Design review: a three-helix minibinder against a dihydroneopterin aldolase

The surface covered by this binder is built mainly from two helices of the target. One presents Q57, N60, E61, D64 and V65; the other presents D80, T83, A84 and A87. Beyond them lie a loop around H88, E89 and V91, and a basic, partly greasy stretch running from about T137 to R144. The site therefore offers acids at one end, arginines at the other, and small nonpolar patches between them. The target is 7,8-dihydroneopterin aldolase from an unclassified Verrucomicrobiota bacterium, an enzyme family known for its role in folate synthesis; the sequence used may be one domain of it.

Target sequence: MSDRINILGLEVYAHIGVPDEERARRQKLLVNLGLKLRSIGEAAVADNVALTVDYAQVANEVKDVATSRPRKLIETLAEDIATAVLAHELVREVSVEIEKFILPDTRLVSVEIKRKAPKKKKEKAPAPVAAKEVHHTQRLTKLRRSV

The binder is a 94-residue minibinder. Its helix 1 lay along both target helices, with Y32 near D64 and P25, L26 and A29 near T83 and A84. Helix 2 faced the H88–V91 loop, and helix 3 faced L140 and L143.

Starting binder sequence: GEIDESKLSPEERKQLDYILERAAPLLYALAYSSMRGGKSFEELASFMARRQGFDPEAFVRFMMAVAEEMLRQGLFSNPEIAEVIRKLLEEARQ

Modelled complex:
């Protein structure tokens, strides 16, 4: 048995879209989240927020992720949201749906994904790998992005 | 940064790539988790590493370096979160 927390109709404003002119302007999206937990019963009995997921905090986090950079695809935004939500210890699975209101002859277009926390992997000793000659890269210093 | 990418093993390169591709969601999640429970940067990053099957020691080092660089470049769009990250990094360096 798995319990869920749902956050539905979360309004986010993002720079999203494949065409440059579309992506240049903020666009309202709706985000629907389902967070699967192992159980909410312990939190409910103890009346203790530390034993569950703080959905107000998750909502703010999702808004920050959505504004963190421009994106072409709502699929990319959905993956980033899933990454952030799955970083919470109690979340075992997340469903993310992003609704976009762009096509004139439809009510909306949406992308829905479901991502599970990775199952515990058996750790292996890293295989030694002969050092390949590597061009010195400064990918870390290339994190800056134009907005 | 304190990362010499020329000396990374293939597994370490995977970890750094994973982090760089997901820097914002990982660090926003880390900051928000910290605000909730007072856990350290190392504790939160170690959890993220173990969940992905990565070695926590290397992953924490990479997450710290990425966080420091994001602060330096002003890449946190929420200044409250930037301050949380800065404070966590200061605590980790003590």
């Amino acid at each position: 048995m798995s319990d869920r927390i749902n956050i539905l109709g979360l309004e986010v404003y993002a720079h999203i879209g494949v065409p440059d002119e579309e992506r240049a302007r903020r666009q309202k999206l709706l985000v629907n989240l389902g967070l699967k937990l192992r159980s909410i019963g312990e939190a409910a009995v103890a009346d203790n927020v530390a034993l569950t997921v703080d959905y107000a905090q998750v909502a703010n986090e999702v808004k920050d992720v959505a504004t963190s950079r421009p994106r072409k695809l709502i699929e990319t935004l959905a993956e980033d949201i899933a990454t952030a939500v799955l970083a919470h210890e109690l979340v075992r699975e997340v469903s993310v749906e992003i609704e976009k209101f762009i096509l004139p002859d439809t009510r909306l277009v949406s992308v829905e994904i479901k991502r599970k926390a990775p199952k515990k992997k058996k750790e292996k000793a890293p295989a030694p790998v002969a050092a390949k000659e590597v061009h010195h890269t400064q990918r870390l210093t290339k994190l800056r992005r134009s907005v | 940064g304190e990362i010499d990418e020329s000396k990374l093993s293939p597994e370490e390169r995977k970890q750094l790539d994973y982090i760089l591709e997901r820097a914002a969601p990982l660090l926003y999640a880390l900051a928000y988790s910290s605000m909730r429970g007072g856990k350290s940067f190392e504790e939160l990053a170690s959890f993220m590493a173990r969940r992905q099957g990565f070695d926590p020691e290397a992953f924490v080092r990479f997450m710290m370096a990425v966080a420091e660089e994001m602060l330096r470049q002003g890449l946190f769009s929420n200044p409250e979160i930037a301050e949380v990250i800065r404070k966590l990094l200061e605590e980790a360096r003590q």

Every structure and every outcome below was computed, with the effects judged from predicted models of the interface; nothing was measured. In each round, mutations were made on the incumbent, the best design so far.

1. Round 1 tested L20→K and L26→Y, both on helix 1. L20 packed against the target's R139 and L140, and L26 against T83. The pair was predicted to hurt badly, and the incumbent stayed. The model could not settle the binder on the site, so no new contacts can be read. One plausible reason is that K20 brought a positive charge up to R139, but the two mutations were not separated.

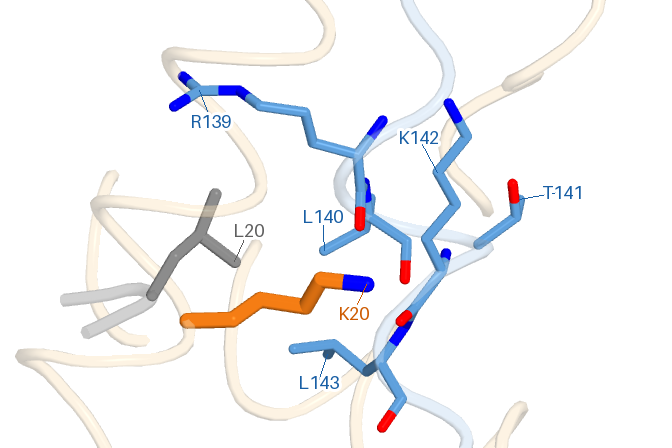
L20→K, with target residues R139, L140, T141, K142 and L143; the old side chain is gray, the new one orange and the target's residues blue. Here and below, any dashes link polar atoms that lie close in one sampled model; the description keeps to bonds found in a majority of the models.

2. Round 2 tested M64→Q on helix 3, at a position with no lasting contact with the target. For the binder carrying M64→Q, association with the target was predicted to be favored over the incumbent, and it became the new incumbent. Q64 did not touch the target either. The pose shifted: E12 and I19 now packed on L140 and T137, and Q15 hydrogen-bonded to H136, while R22 lost T83 and R36 lost its hydrogen bonds to the backbone of V49 and T52. A polar side chain may simply suit an exposed position better, but the contacts do not settle it.

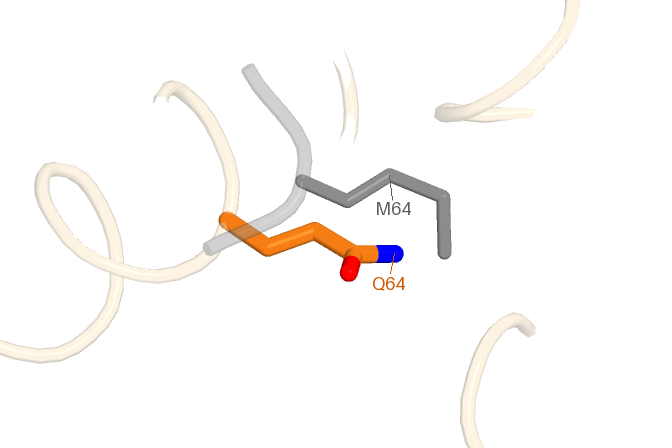
M64→Q, where no target residue is close enough to be drawn.

3. Round 3 combined E5→Q, R51→F and Q73→D. In the incumbent, E5 formed a salt bridge with R144, the side chain of R51 hydrogen-bonded to the backbone of L86, H88 and V91 while packing on E89, and Q73 only grazed R144. Bottom line on the trio: much poorer predicted binding, and the incumbent stayed. No reliable placement emerged. Phenylalanine cannot replace arginine's hydrogen bonds, and glutamine cannot replace glutamate's charge, so either loss could have contributed.

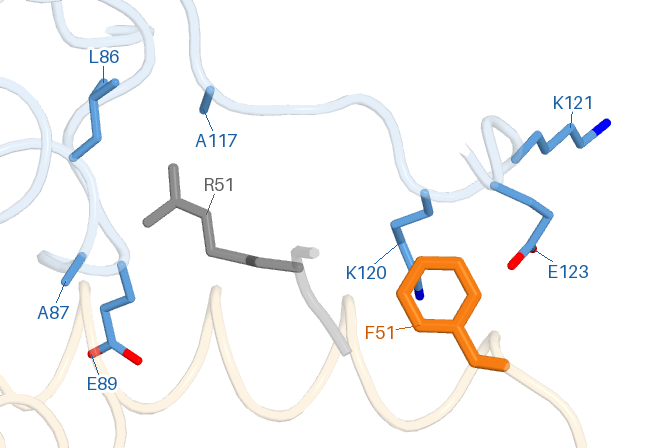
R51→F laid onto the earlier pose, with target residues L86, A87, E89, A117, K120, K121 and E123.

4. Round 4 paired F47→Y on helix 2, where F47 packed on E89, with N78→F in a loop, where N78 packed on D64 and hydrogen-bonded to it. Together the changes were predicted to hurt severely, so the incumbent was kept. The binding pose was lost from the model. Phenylalanine at 78 cannot hydrogen-bond to D64 through its side chain, which may matter, though the share of each mutation is unknown.

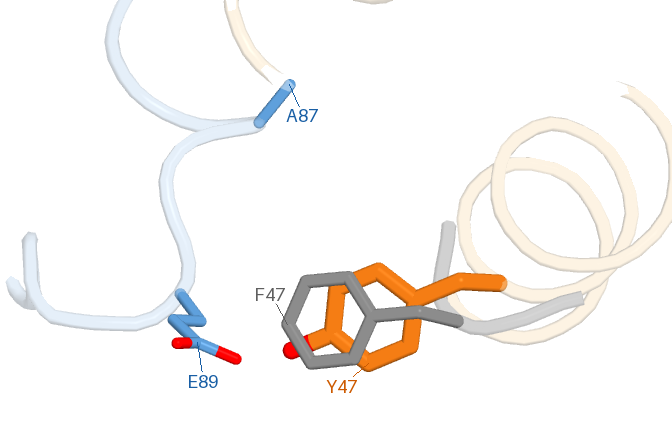
F47→Y laid onto the earlier pose, with target residues A87 and E89.

5. Round 5 combined Y32→F on helix 1 with A58→K and R61→E on helix 3. Y32 packed on N60, E61 and D64 and hydrogen-bonded to D64; A58 and R61 made only marginal contact with V134 and Q138. The triple mutant's association with the target was predicted to be disfavored relative to the incumbent, which stayed. In a different pose, F32 packed on E61, D64, V65 and A84, while K58 and E61 of the binder had no lasting contact. The lost hydrogen bond to D64 is a likely contributor, but three changes came together.

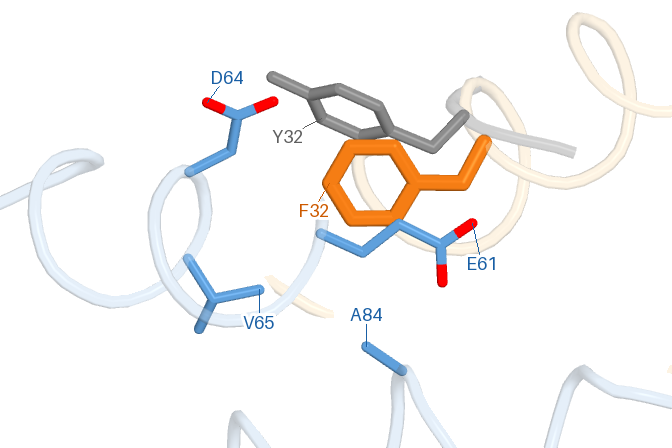
Y32→F, with target residues E61, D64, V65 and A84 and the old binder laid onto the new pose.

6. Round 6 combined I3→E and K7→Q in the N-terminal loop with A65→G on helix 3. I3 packed on R144, K7 had no steady partner, and A65 made slight contact with T141. Bottom line on the set: far poorer predicted binding, with no change of incumbent. After a shift in pose, E3 and G65 held nothing on the target and Q7 only brushed L143. The loss of I3's nonpolar packing may have contributed.

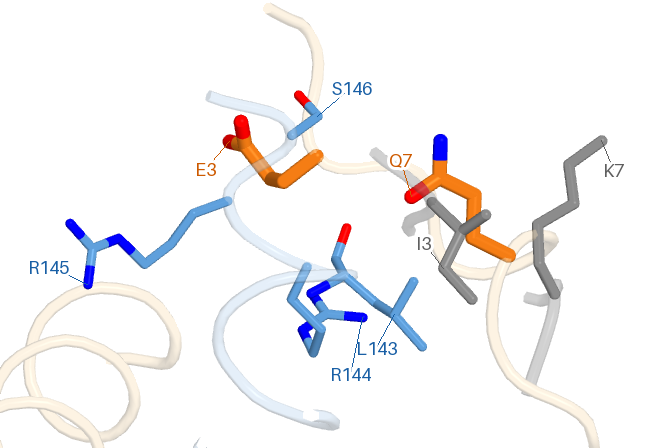
I3→E and K7→Q, with target residues L143, R144, R145 and S146.

7. Round 7 paired I3→W with R72→E on helix 3. I3 still packed on R144, and R72 sat near that same arginine, like charge facing like. The pair was predicted to hurt, and the incumbent held. Neither W3 nor E72 made a lasting contact, and I19 lost its packing on T137, although R51 gained a hydrogen bond to the backbone of E89. The acid at 72 removed a charge clash without forming a salt bridge, so its expected benefit may never have been realized.

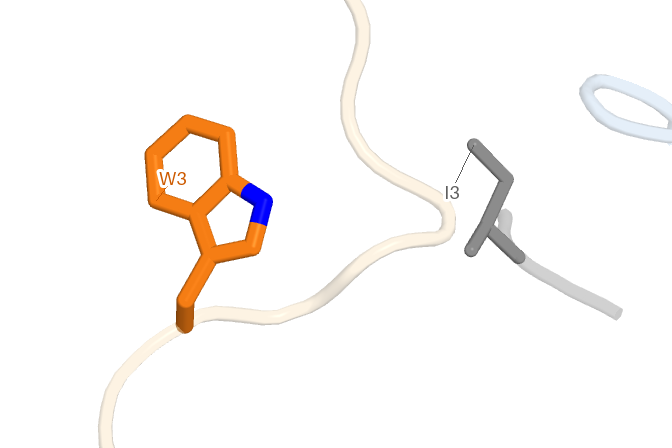
I3→W, with the old binder laid onto the new pose and no target residue close enough to be drawn.

8. Round 8 tested Y32→F alone, removing only the hydroxyl from the tyrosine that packed on N60, E61 and D64 and hydrogen-bonded to D64. For this binder, association was predicted to be strongly disfavored relative to the incumbent, which remained in place. The model gave no dependable pose. With the mutation isolated, the likeliest reason is the loss of the hydroxyl's hydrogen bond to D64.

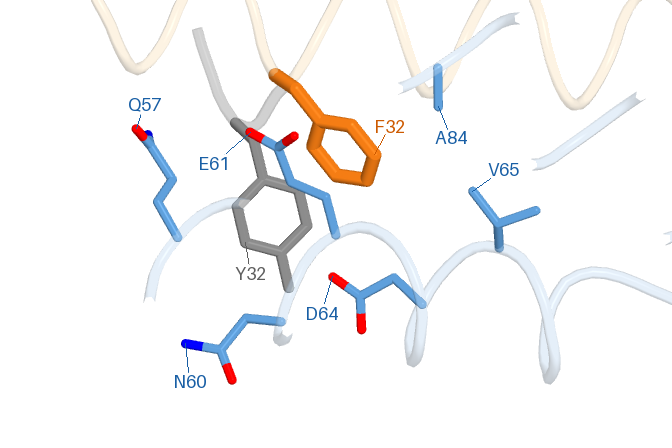
Y32→F, with target residues Q57, N60, E61, D64, V65 and A84.

9. Round 9 combined E12→W, P25→G and Y28→D on helix 1. E12 packed on L140, P25 on D80, T83 and A84, and Y28 on D64, V65 and S68. Bottom line on the trio: much poorer predicted binding, leaving the incumbent untouched. The complex could not be modelled with confidence. D28 would place a negative charge near D64 in place of an aromatic ring, a probable liability, but the other two changes may also have contributed.

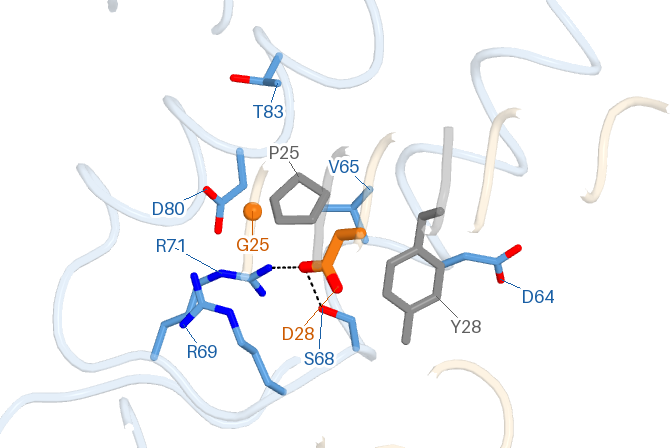
P25→G and Y28→D, with target residues D64, V65, S68, R69, R71, D80 and T83.

10. Round 10 tested L26→A alone on helix 1, where L26 packed on T83. The mutation was predicted to hurt badly, and the incumbent stayed. No trustworthy placement was left to inspect. Alanine is much smaller, so lost nonpolar packing against T83 is the natural inference.

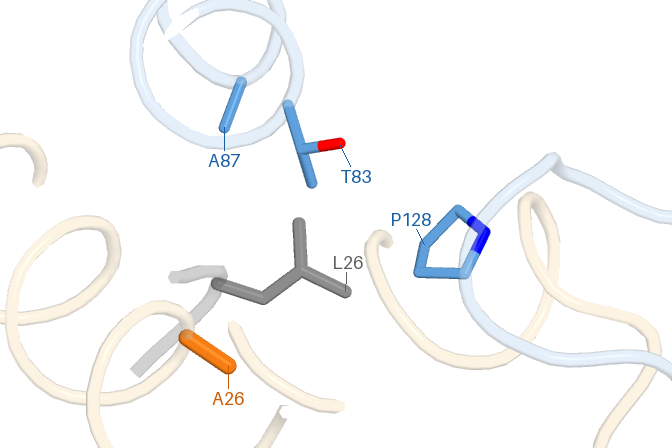
L26→A laid onto the earlier pose, with target residues T83, A87 and P128.

11. Round 11 tested A29→I, also alone and on helix 1. A29 packed on A84, and its backbone hydrogen-bonded to E61. Association was predicted to be far less favorable than for the incumbent, which was retained. The new side chain had no confidently modelled contacts. Isoleucine is bulkier, and there may be no room for it where alanine met A84.

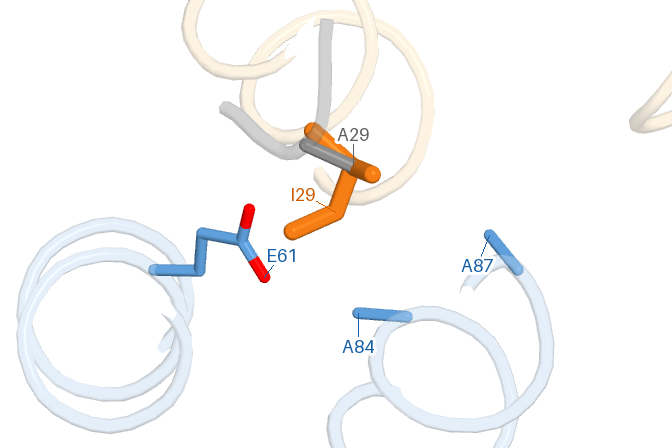
A29→I, with target residues E61, A84 and A87.

12. Round 12 tested F54→H in the loop after helix 2, where F54 packed on V129 and A130. Bottom line on F54→H: much poorer predicted binding, and the incumbent carried on. The model no longer docked the binder convincingly. Histidine is more polar than phenylalanine and probably a weaker partner for these nonpolar residues.

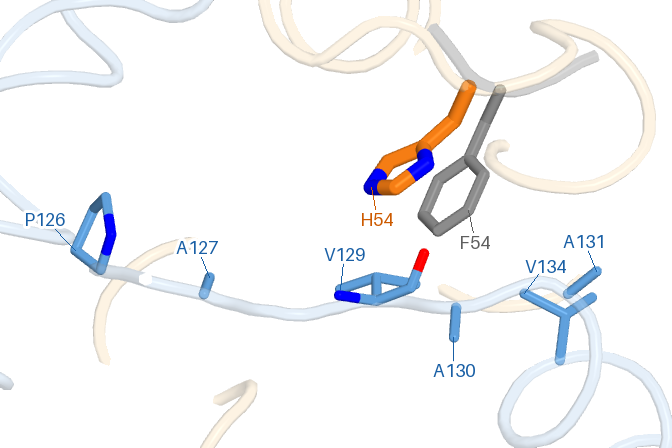
F54→H, with target residues P126, A127, V129, A130, A131 and V134.

13. Round 13 tested S77→Q in the loop after helix 3, where S77 lightly touched D64, T67 and S68. The change was predicted to do almost nothing, and the incumbent was kept. Q77 packed on S68 and R51 gained a hydrogen bond to the backbone of E89, but I19 lost T137. These gains and losses may roughly have cancelled.

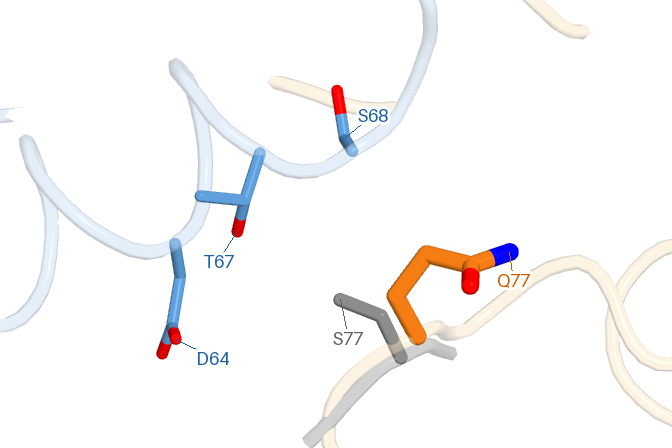
S77→Q, with target residues D64, T67 and S68.

14. Round 14 paired S33→Q on helix 1, where S33 had no steady contact, with F62→L on helix 3, where F62 packed on V129, V134 and T137. Association was predicted to be favored over the incumbent, and the double mutant replaced it. Q33 packed on H88, while L62 touched nothing lasting. The pose shifted: R22 regained T83 and R36 its hydrogen bonds to the backbone of V49 and T52, while the contacts of E12, Q15 and I19 with L140, H136 and T137 disappeared. The longer Q33 could plausibly have helped by reaching H88, but the pair was not separated.

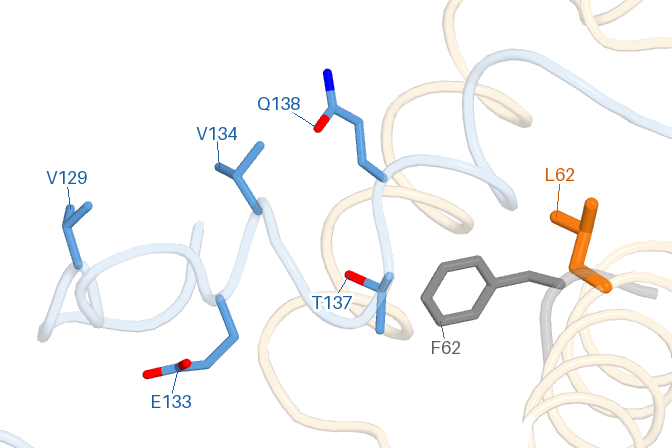
F62→L, with target residues V129, E133, V134, T137 and Q138.

15. Round 15 combined E2→R, I3→L and D4→E in the N-terminal loop, none of which had a steady contact in the new incumbent. Bottom line on the trio: far poorer predicted binding, so the incumbent stayed. Yet L3 now packed on V147, and in the shifted pose Q33 and R51 gained hydrogen bonds to the backbone of A87 and H88. The contacts do not explain the drop.

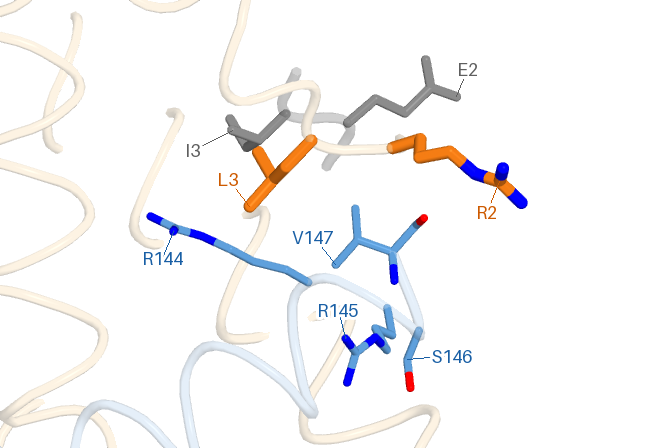
E2→R and I3→L, with target residues R144, R145, S146 and V147.

16. Round 16 combined A24→S, P25→A and R36→K on helix 1. A24 grazed S68, P25 packed on D80, T83 and A84, and R36 hydrogen-bonded to the backbone of V49 and T52. The trio was predicted to help, and it became the incumbent. S24 hydrogen-bonded to S68, A25 kept D80 and T83, and K36 only skimmed Q57 and H88. As the pose shifted, R22 formed a salt bridge with D80, and Q33 and M48 packed on A87; R22's packing on T83 and N78's on D64 were lost. The new polar and charged pairings may outweigh R36's lost bonds, but credit cannot be divided.

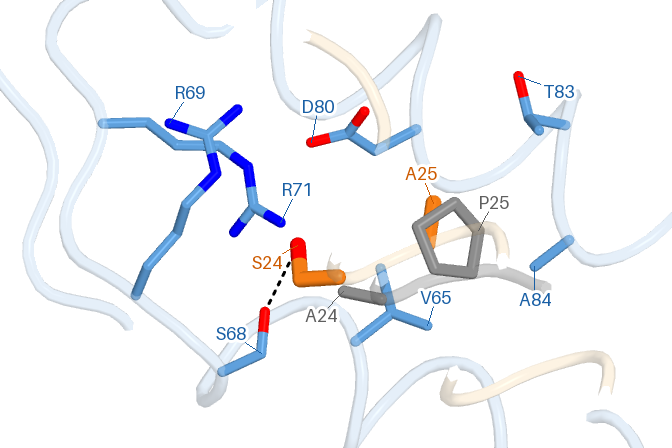
A24→S and P25→A, with target residues V65, S68, R69, R71, D80, T83 and A84.

17. Round 17 paired L20→N on helix 1, where L20 packed on L140 and L143, with F54→M, where F54 now barely met K122. Association was predicted to be on par with the incumbent, which stayed. Neither new residue had a lasting contact, and L75 lost L143. This edge of the interface may contribute little in this pose, though offsetting effects remain possible.

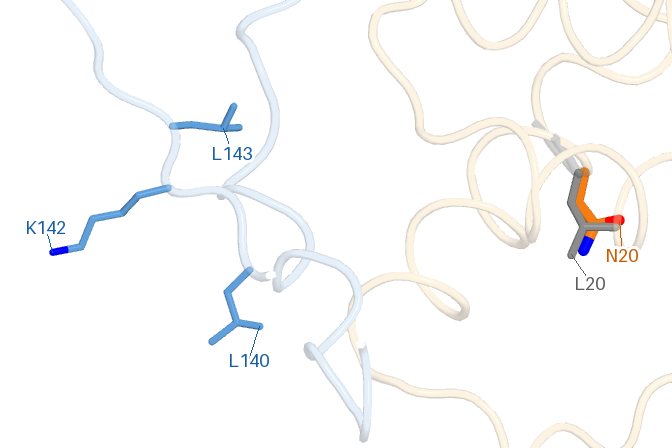
L20→N, with target residues L140, K142 and L143.

18. Round 18 paired R22→T on helix 1 with A65→N on helix 3. R22 hydrogen-bonded to the backbone of T76 and formed a salt bridge with D80; A65 lightly touched L140. Bottom line on the pair: much poorer predicted binding, and the incumbent stood. T22 packed on T83, and N65 held nothing. E5 and D17 gained salt bridges with R139, and S24 hydrogen-bonded to R69, but Q33 lost A87 and H88, and F47 lost A87. Threonine has no charge to offer D80, a likely part of the cost.

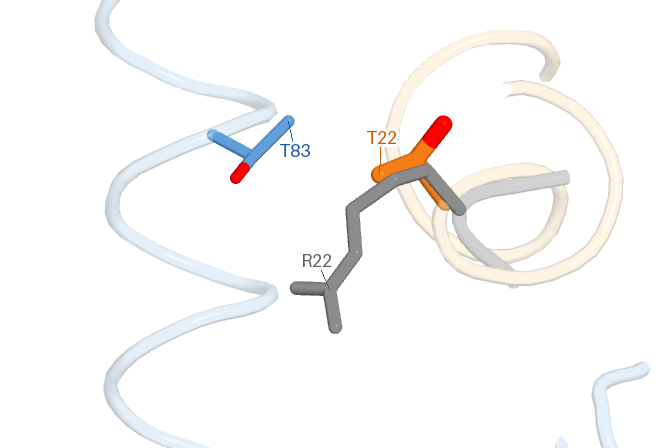
R22→T, with target residue T83 and the old binder laid onto the new pose.

The best design overall was the incumbent from round 16, carrying A24→S, P25→A, S33→Q, R36→K, F62→L and M64→Q. It was predicted to be far better than the starting binder.

Final binder sequence: GEIDESKLSPEERKQLDYILERASALLYALAYQSMKGGKSFEELASFMARRQGFDPEAFVRLMQAVAEEMLRQGLFSNPEIAEVIRKLLEEARQ

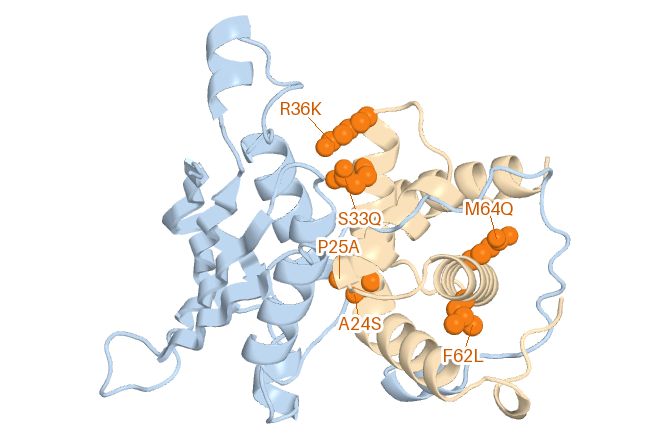
The whole final complex, with the target pale blue, the binder pale orange, and the side chains that differ from the start shown as orange spheres.

What this target wants, as far as the predictions favor anything, is a helix 1 matched closely to its two helices. The clearest positions are those tested alone. Position 32 should stay tyrosine, whose hydroxyl reaches D64. Position 26 favors leucine against T83: alanine fared far worse, and tyrosine also failed, though alongside L20→K. Position 29 should stay small beside A84.

Other positions rest on combined mutations. An arginine at 22 can pair with D80, and a long basic side chain at 51 can hydrogen-bond to the backbone of the L86–V91 stretch; both replacements fell in losing sets. Aromatic Y28 suits the D64–S68 surface better than an acid appears to. Serine at 24, alanine at 25 and glutamine at 33 belong to favored combinations, with small or polar contacts to S68, T83 and H88. Glutamine at 64 was favored alone without touching the target, so some gains lie outside direct contacts.

The L140–L143 edge accepts nonpolar packing from L20, but asparagine there, with F54→M, cost little; lysine beside R139 remains a risk. F54 mattered when it packed on V129 and A130, and less once the pose had moved. The N-terminal loop offers no clear recipe, since every set that changed I3 was disfavored.

The predictions therefore favor keeping the D64 hydrogen bond, placing basic groups near D80 and the L86–V91 backbone, and keeping helix 1 slim at A84. They advise against acids facing D64, extra bulk at position 29, and trimming L26.